Researcher: How does a binder grip a surface where small nonpolar patches lie among charged side chains, hydroxyl groups and a glycine loop that offers only backbone? That is the problem at this site on a bacterial DUF2442 domain-containing protein.

The target sequence is: MSPSRPQEPPTPRVQAVSFTADALVVRLTDGRAISVPLASLPRLRGATPAQRNHWQLTGGGVGIHWTDLDEDISLAGLLGAAD

The starting minibinder is: SNELVSVDDFKKEIKRIAKEELAKGESKLAREFFEIFWEDIEEQYKGKKEVSLKEAKIHKKRLRIVLRDAIILDQ

Co-folded model of the target and the binder:
């Protein structure tokens, strides 16, 4: 009898963010990184380095919140935009 | 505002909102994201009896965004 198909791997979560000169880079727990142009993120583009670095994970990594900017990005939104 | 709500009532509202949003579309991703969100809520309010109404409203708003986006992505 053939073994059952393995369970799907856990959905990745946001692990951390960083910035390049022109992009937000979102690192996921499965090793992927999503790069989002700052041109599409005007609040983050206009922010100081301190404001950009003052982020928190929402709900254990299903979103990202920037405290000083009142900006939220959902993981699903990032994955949908990357498509 | 300084108005407070019980953590128990807040958690019940979080679950009610999740049930409403998850009923809007079949989405394994949304269910998984709710589990992650819920575990974070459980940890954040461990041992606490009250939460500000303002803070509770923020969590509810964020939950709706997370679940709706996940359902859309799964379509």
């Amino acid at each position: 009898m053939s073994p059952s198909r393995p369970q799907e791997p856990p959905t990745p979560r946001v692990q951390a963010v960083s910035f390049t000169a022109d992009a937000l880079v979102v690192r996921l727990t499965d090793g992927r990184a999503i790069s989002v142009p700052l041109a599409s993120l005007p609040r983050l583009r206009g922010a100081t380095p301190a404001q950009r670095n003052h982020w928190q994970l929402t709900g254990g990594g299903v979103g990202i919140h920037w405290t000083d900017l009142d900006e939220d990005i959902s993981l699903a939104g990032l994955l949908g935009a990357a498509d | 505002s300084n108005e407070l709500v019980s953590v128990d009532d807040f958690k019940k509202e979080i679950k009610r909102i999740a049930k409403e949003e998850l009923a809007k579309g079949e989405s394994k991703l949304a269910r998984e994201f709710f589990e992650i969100f819920w575990e974070d809520i459980e940890e954040q309010y461990k041992g606490k009896k009250e939460v500000s109404l303002k803070e509770a409203k923020i969590h509810k708003k964020r939950l709706r965004i997370v679940l709706r986006d996940a359902i859309i992505l799964d379509q």

Modeller: All structures and outcomes here are computed, so any effect on binding is an estimate that no experiment has checked. Initially, binder helix 2 lies against target T11, R13, G59, V62 and L75, while helix 3 reaches target T58, H65 and the stretch from D72 to L79.

Researcher: The first step mutates the binder with F33→I and D40→Y, both in helix 2. F33 touches target T11, V62 and L75, and D40 touches G59. What happens?

Modeller: The pair ranks far higher and becomes the working design. I33 keeps only target V62, while Y40 covers G59 and G60. A ring may suit that exposed backbone, but other contacts shift too, and neither mutation can take the credit alone.

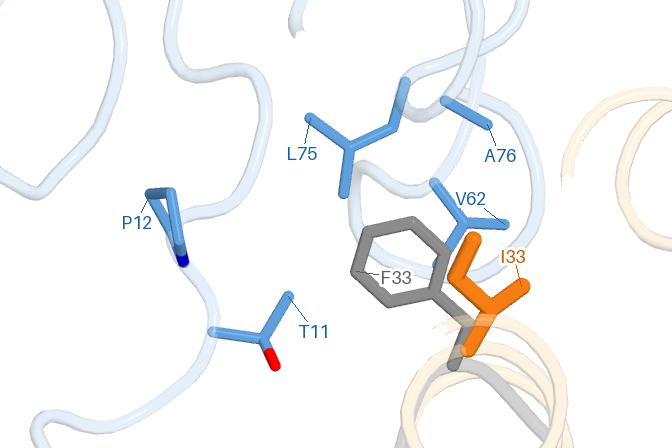
F33→I near target T11, V62 and L75, with the old side chain gray, the new one orange and target residues blue. The close-ups each come from a single predicted structure, whose polar contacts are dashed; a bond that most other predictions lack is treated as absent in the text.

Researcher: What about I33→F with R62→H? I33 rests on target V62, and binder R62, in helix 3, meets target T58 and hydrogen-bonds to Q56 and H65.

Modeller: This ranks far lower. F33 makes broader contact, and H62 bonds to target H65 and D72 but not Q56. The contacts do not readily explain so large a drop.

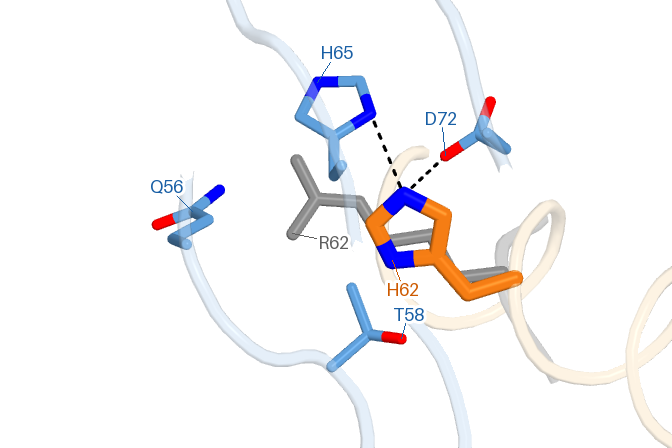
R62→H beside target Q56, T58, H65 and D72.

Researcher: Next come K28→N and A70→K. Binder K28 forms a salt bridge with target E8, and A70 just grazes target A76.

Modeller: They underperform badly in silico. Neither new residue holds a steady contact, and binder L73 leaves target A76. The lost charge pair could be responsible, as could a long lysine disturbing the packing nearby.

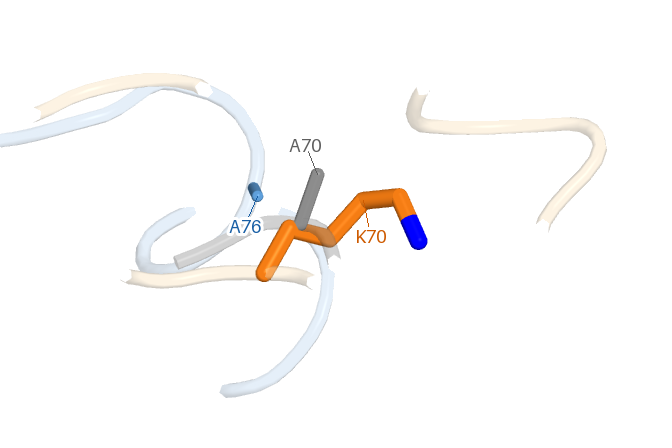
A70→K beside target A76.

Researcher: And Y40→L with D69→R? Y40 covers the target's glycine loop, and D69, in helix 3, hydrogen-bonds to target S74.

Modeller: The design ranks far lower, and its placement is too uncertain to read contacts from. Arginine may be a poor substitute for a short carboxylate that can accept a bond from serine, though leucine could contribute.

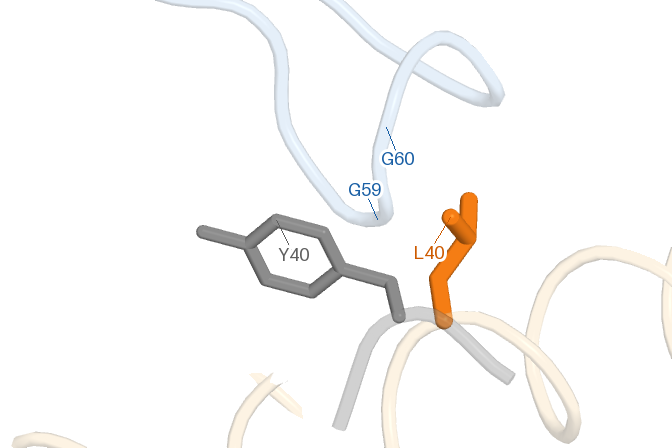
Y40→L beside target G59 and G60.

Researcher: How do I33→E and I65→V fare? Binder I33 sits on target V62, and binder I65 on target D72.

Modeller: They rank far below the working design, with no reliable bound arrangement. One plausible cost is stripping water from a glutamate to set it against nonpolar valine.

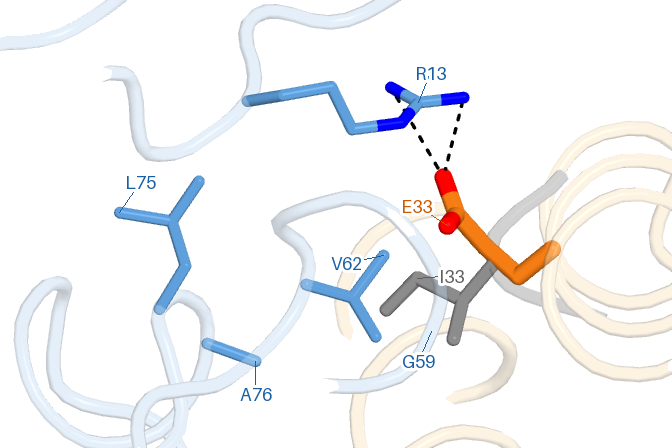
I33→E near target R13, V62, L75 and A76.

Researcher: Take Y40→T with R62→N. The tyrosine lies on target G59 and G60, and the arginine reaches Q56, T58 and H65.

Modeller: That combination ranks much lower. T40 still touches both glycines, but N62 reaches only target T58, to which it hydrogen-bonds. Asparagine is probably too short to span this polar patch, and it also lacks arginine's charge.

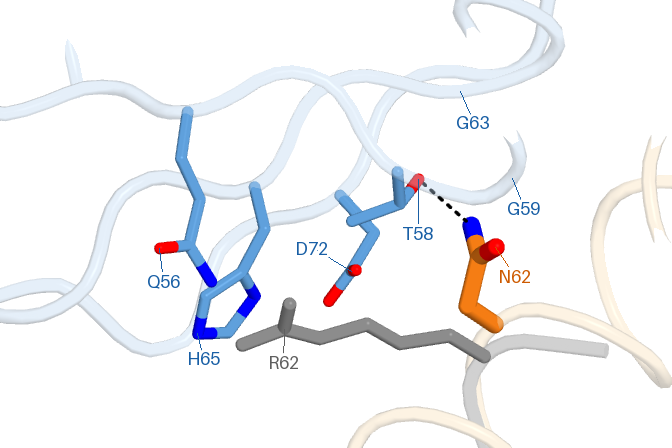
R62→N near target Q56, T58, H65 and D72.

Researcher: What of I33→Y with I65→L? These isoleucines touch target V62 and D72, respectively.

Modeller: Together they far outperform the working design in silico, and both are carried forward alongside Y40. Y33 spans target T11, V62, L75 and A76, while L65 lies along the strand at D72, I73 and S74. Binder R62 loses its bond to target Q56 and gains a salt bridge with D72. Fuller packing by both helices probably helps, although the two contributions cannot be separated.

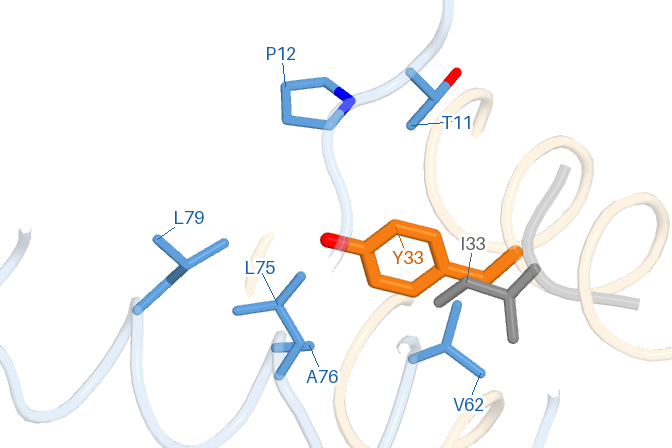
I33→Y among target T11, V62, L75 and A76.

Researcher: Now consider E32→K and I36→L in helix 2. E32 hydrogen-bonds to target T11, and I36 touches T11, R13, G60 and V62.

Modeller: The result ranks far lower. K32 only brushes target E8 and T11, L36 loses G60, and binder K28 loses its salt bridge to E8. Reversing the charge may unsettle this polar edge, and leucine's different branching may fit less snugly.

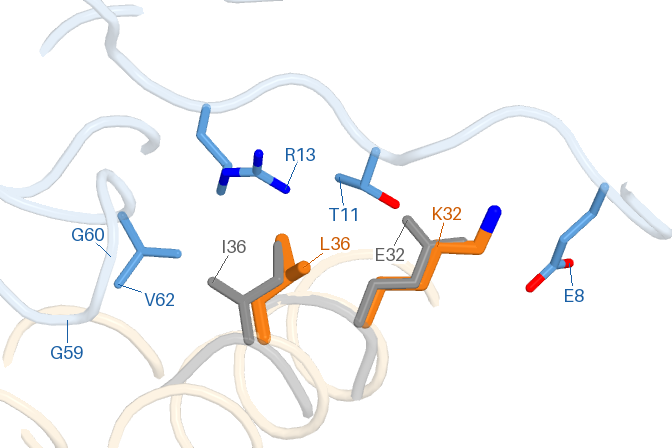
I36→L and E32→K near target E8, T11, R13, G60 and V62.

Researcher: What follows from F37→Y with L65→R? Binder F37 touches target G59, and L65 follows the strand from D72 to S74.

Modeller: This step ranks lower. Y37 adds target V62, while R65 trades the strand packing for a hydrogen bond to the D72 backbone. That bond may not repay the loss of leucine's close fit.

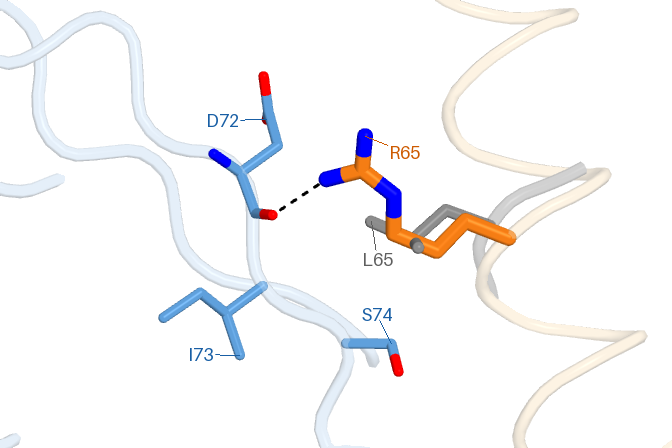
L65→R beside target D72, I73 and S74.

Researcher: Suppose helix 3 takes R62→Y and L73→I. R62 engages target T58, H65 and D72, and L73 rests against A76 and L79.

Modeller: It underperforms heavily in silico, and no dependable pose emerges. A rigid, neutral tyrosine cannot reproduce arginine's salt bridge, which is a possible cause, but the effect of isoleucine is unresolved.

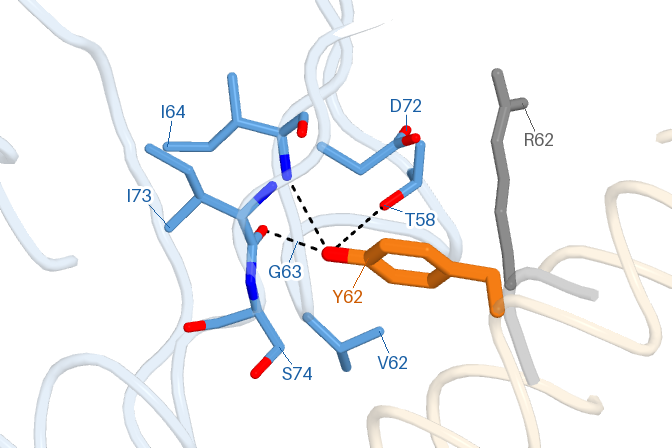
R62→Y near target T58, V62 and D72.

Researcher: And Y33→I with D69→H? Y33 spans target T11, V62, L75 and A76, while D69 bonds to S74 and touches A76 and G77.

Modeller: The variant ranks far lower. I33 gives up target T11 and L75, and H69 keeps the S74 bond but loses A76 and G77. Thinner packing at both positions seems the likely cost, even with the hydrogen bond preserved.

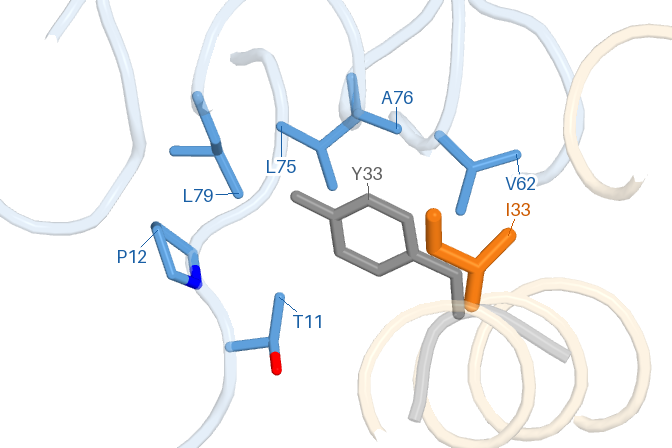
Y33→I among target T11, V62, L75 and A76.

Researcher: Y33→L and F37→L replace the ring on the target's V62 and L75 patch and the ring on its G59. How do they compare?

Modeller: They rank far beneath the working design. Both leucines touch only target V62, and binder I36 loses target G60. Being nonpolar is apparently insufficient here, perhaps because leucines cover less surface than rings.

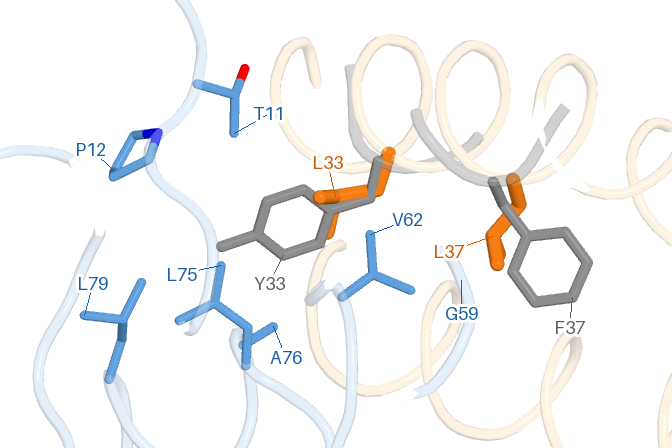
Y33→L and F37→L near target T11, G59, V62 and L75.

Researcher: What about F37→Y with L73→H? F37 meets target G59, and L73 meets A76 and L79.

Modeller: The ranking is about level, and the working design stays. Y37 keeps target G59, while H73 keeps L79 but not A76. Both positions seem to have some latitude, which suggests that L65→R was the costlier partner when F37→Y appeared earlier.

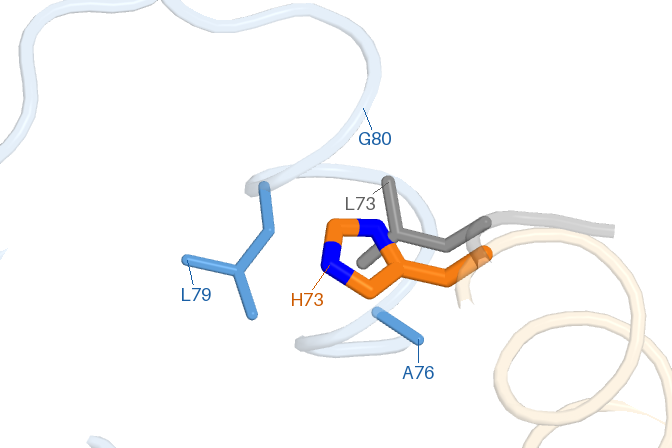
L73→H beside target A76, L79 and G80.

Researcher: Then Y33→M with A70→I? Y33 covers the patch around target V62 and L75, and A70 scarcely reaches A76.

Modeller: These underperform by a wide margin in silico, leaving the binder without a trustworthy placement. Flexible methionine may not replace a flat ring, or isoleucine may crowd the interface, but there are no firm contacts to decide between them.

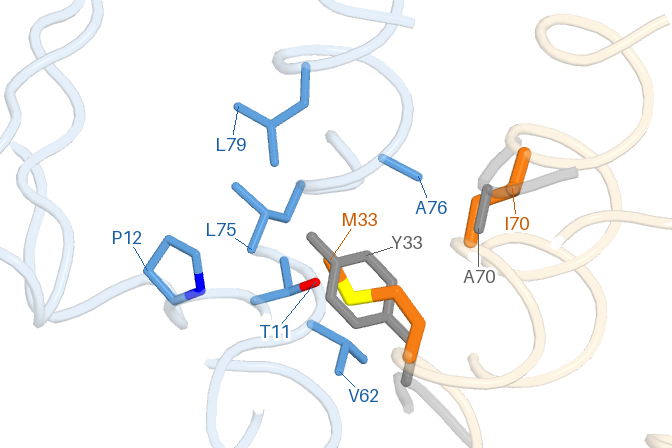
Y33→M and A70→I near target V62, L75, A76 and L79.

Researcher: How about I36→D with Y40→H? I36 lies among target T11, R13, G60 and V62, and Y40 on the glycines.

Modeller: That ranks far lower. H40 retains both glycines, and D36 forms a salt bridge with target R13 but loses the isoleucine's packing. Binder E32 and Y33 also let go of target T11. The new charge pair probably cannot make up for those losses.

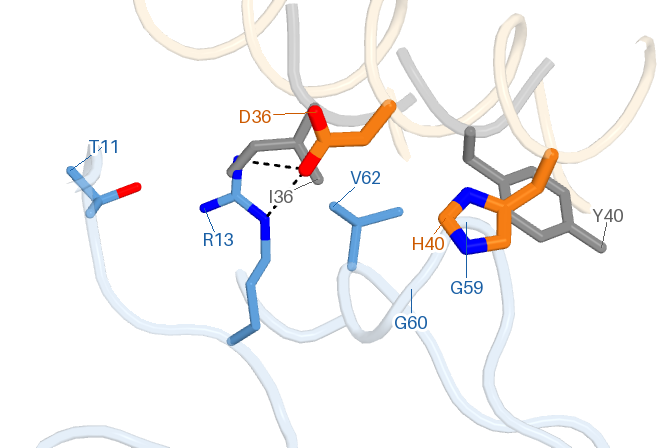
I36→D and Y40→H near target T11, R13, G59, G60 and V62.

Researcher: And if I36→D comes with Y40→D, starting from those same contacts?

Modeller: Again the design ranks much lower. D36 pairs with target R13 and D40 bonds to the G59 backbone, yet binder Y33 loses target T11 and L75. The shared aspartate at position 36 is the likeliest cause, perhaps because it disrupts the neighboring nonpolar packing.

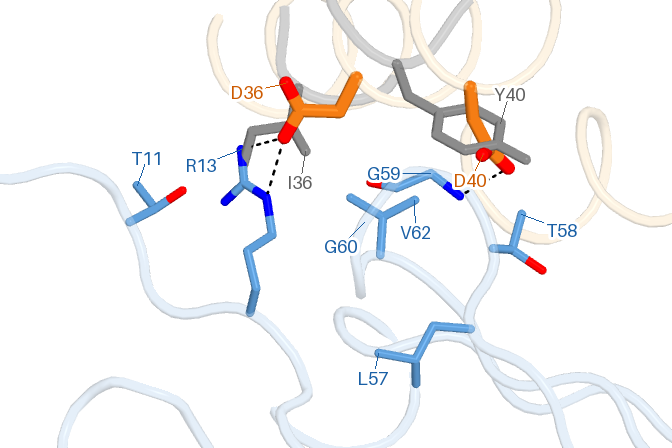
I36→D and Y40→D near target T11, R13, G59 and V62.

Researcher: What happens with Y40→D and S52→P? Y40 covers target G59 and G60, while S52, in a binder strand, has no lasting target contact.

Modeller: The two designs rank about equally, so neither mutation is kept. D40 touches both glycines, and P52 stays off the target. The ring at position 40 thus appears dispensable in this background. That strengthens the case against I36→D and cautions against crediting Y40 for the first step's gain.

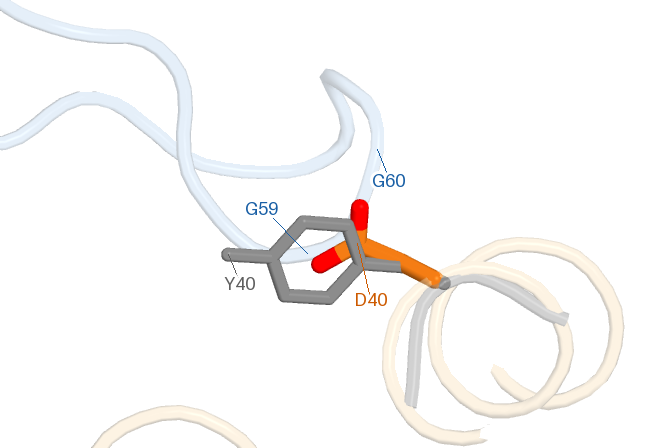
Y40→D beside target G59 and G60.

Researcher: Which design comes out best overall?

Modeller: The one carrying F33→Y, D40→Y and I65→L relative to the start. It ranks far higher than the starting design, and its interface is predicted with confidence.

Its sequence is: SNELVSVDDFKKEIKRIAKEELAKGESKLAREYFEIFWEYIEEQYKGKKEVSLKEAKIHKKRLRLVLRDAIILDQ

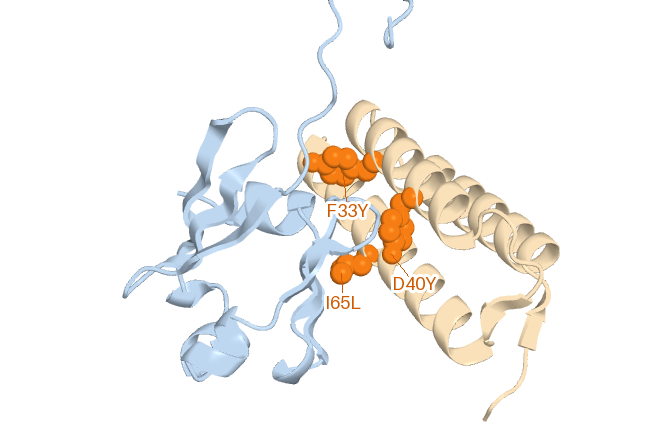
The final complex, with the target pale blue, the binder pale orange and the side chains from F33→Y, D40→Y and I65→L as orange spheres.

Researcher: So what does this target want from a binder?

Modeller: The predictions favor a well-packed center with polar partners around it, though paired mutations make each assignment an inference. On helix 2, they favor tyrosine at 33 across target T11, V62, L75 and A76, with a branched nonpolar isoleucine at 36 beside it. On helix 3, they favor leucine at 65 along the target strand, a long, positive arginine at 62 for target H65 and D72, and a short acidic residue at 69 for target S74. At the edge, binder K28 and E32 pair with target E8 and T11, and position 70 appears best left small.

Binder positions 37, 40 and 73 look more forgiving, accepting tyrosine, aspartate and histidine, respectively. The predictions argue against acidic residues at 33 or 36, shorter or neutral replacements at 62, charge reversals at 32 or 69, and giving up close packing to gain an isolated hydrogen bond or salt bridge.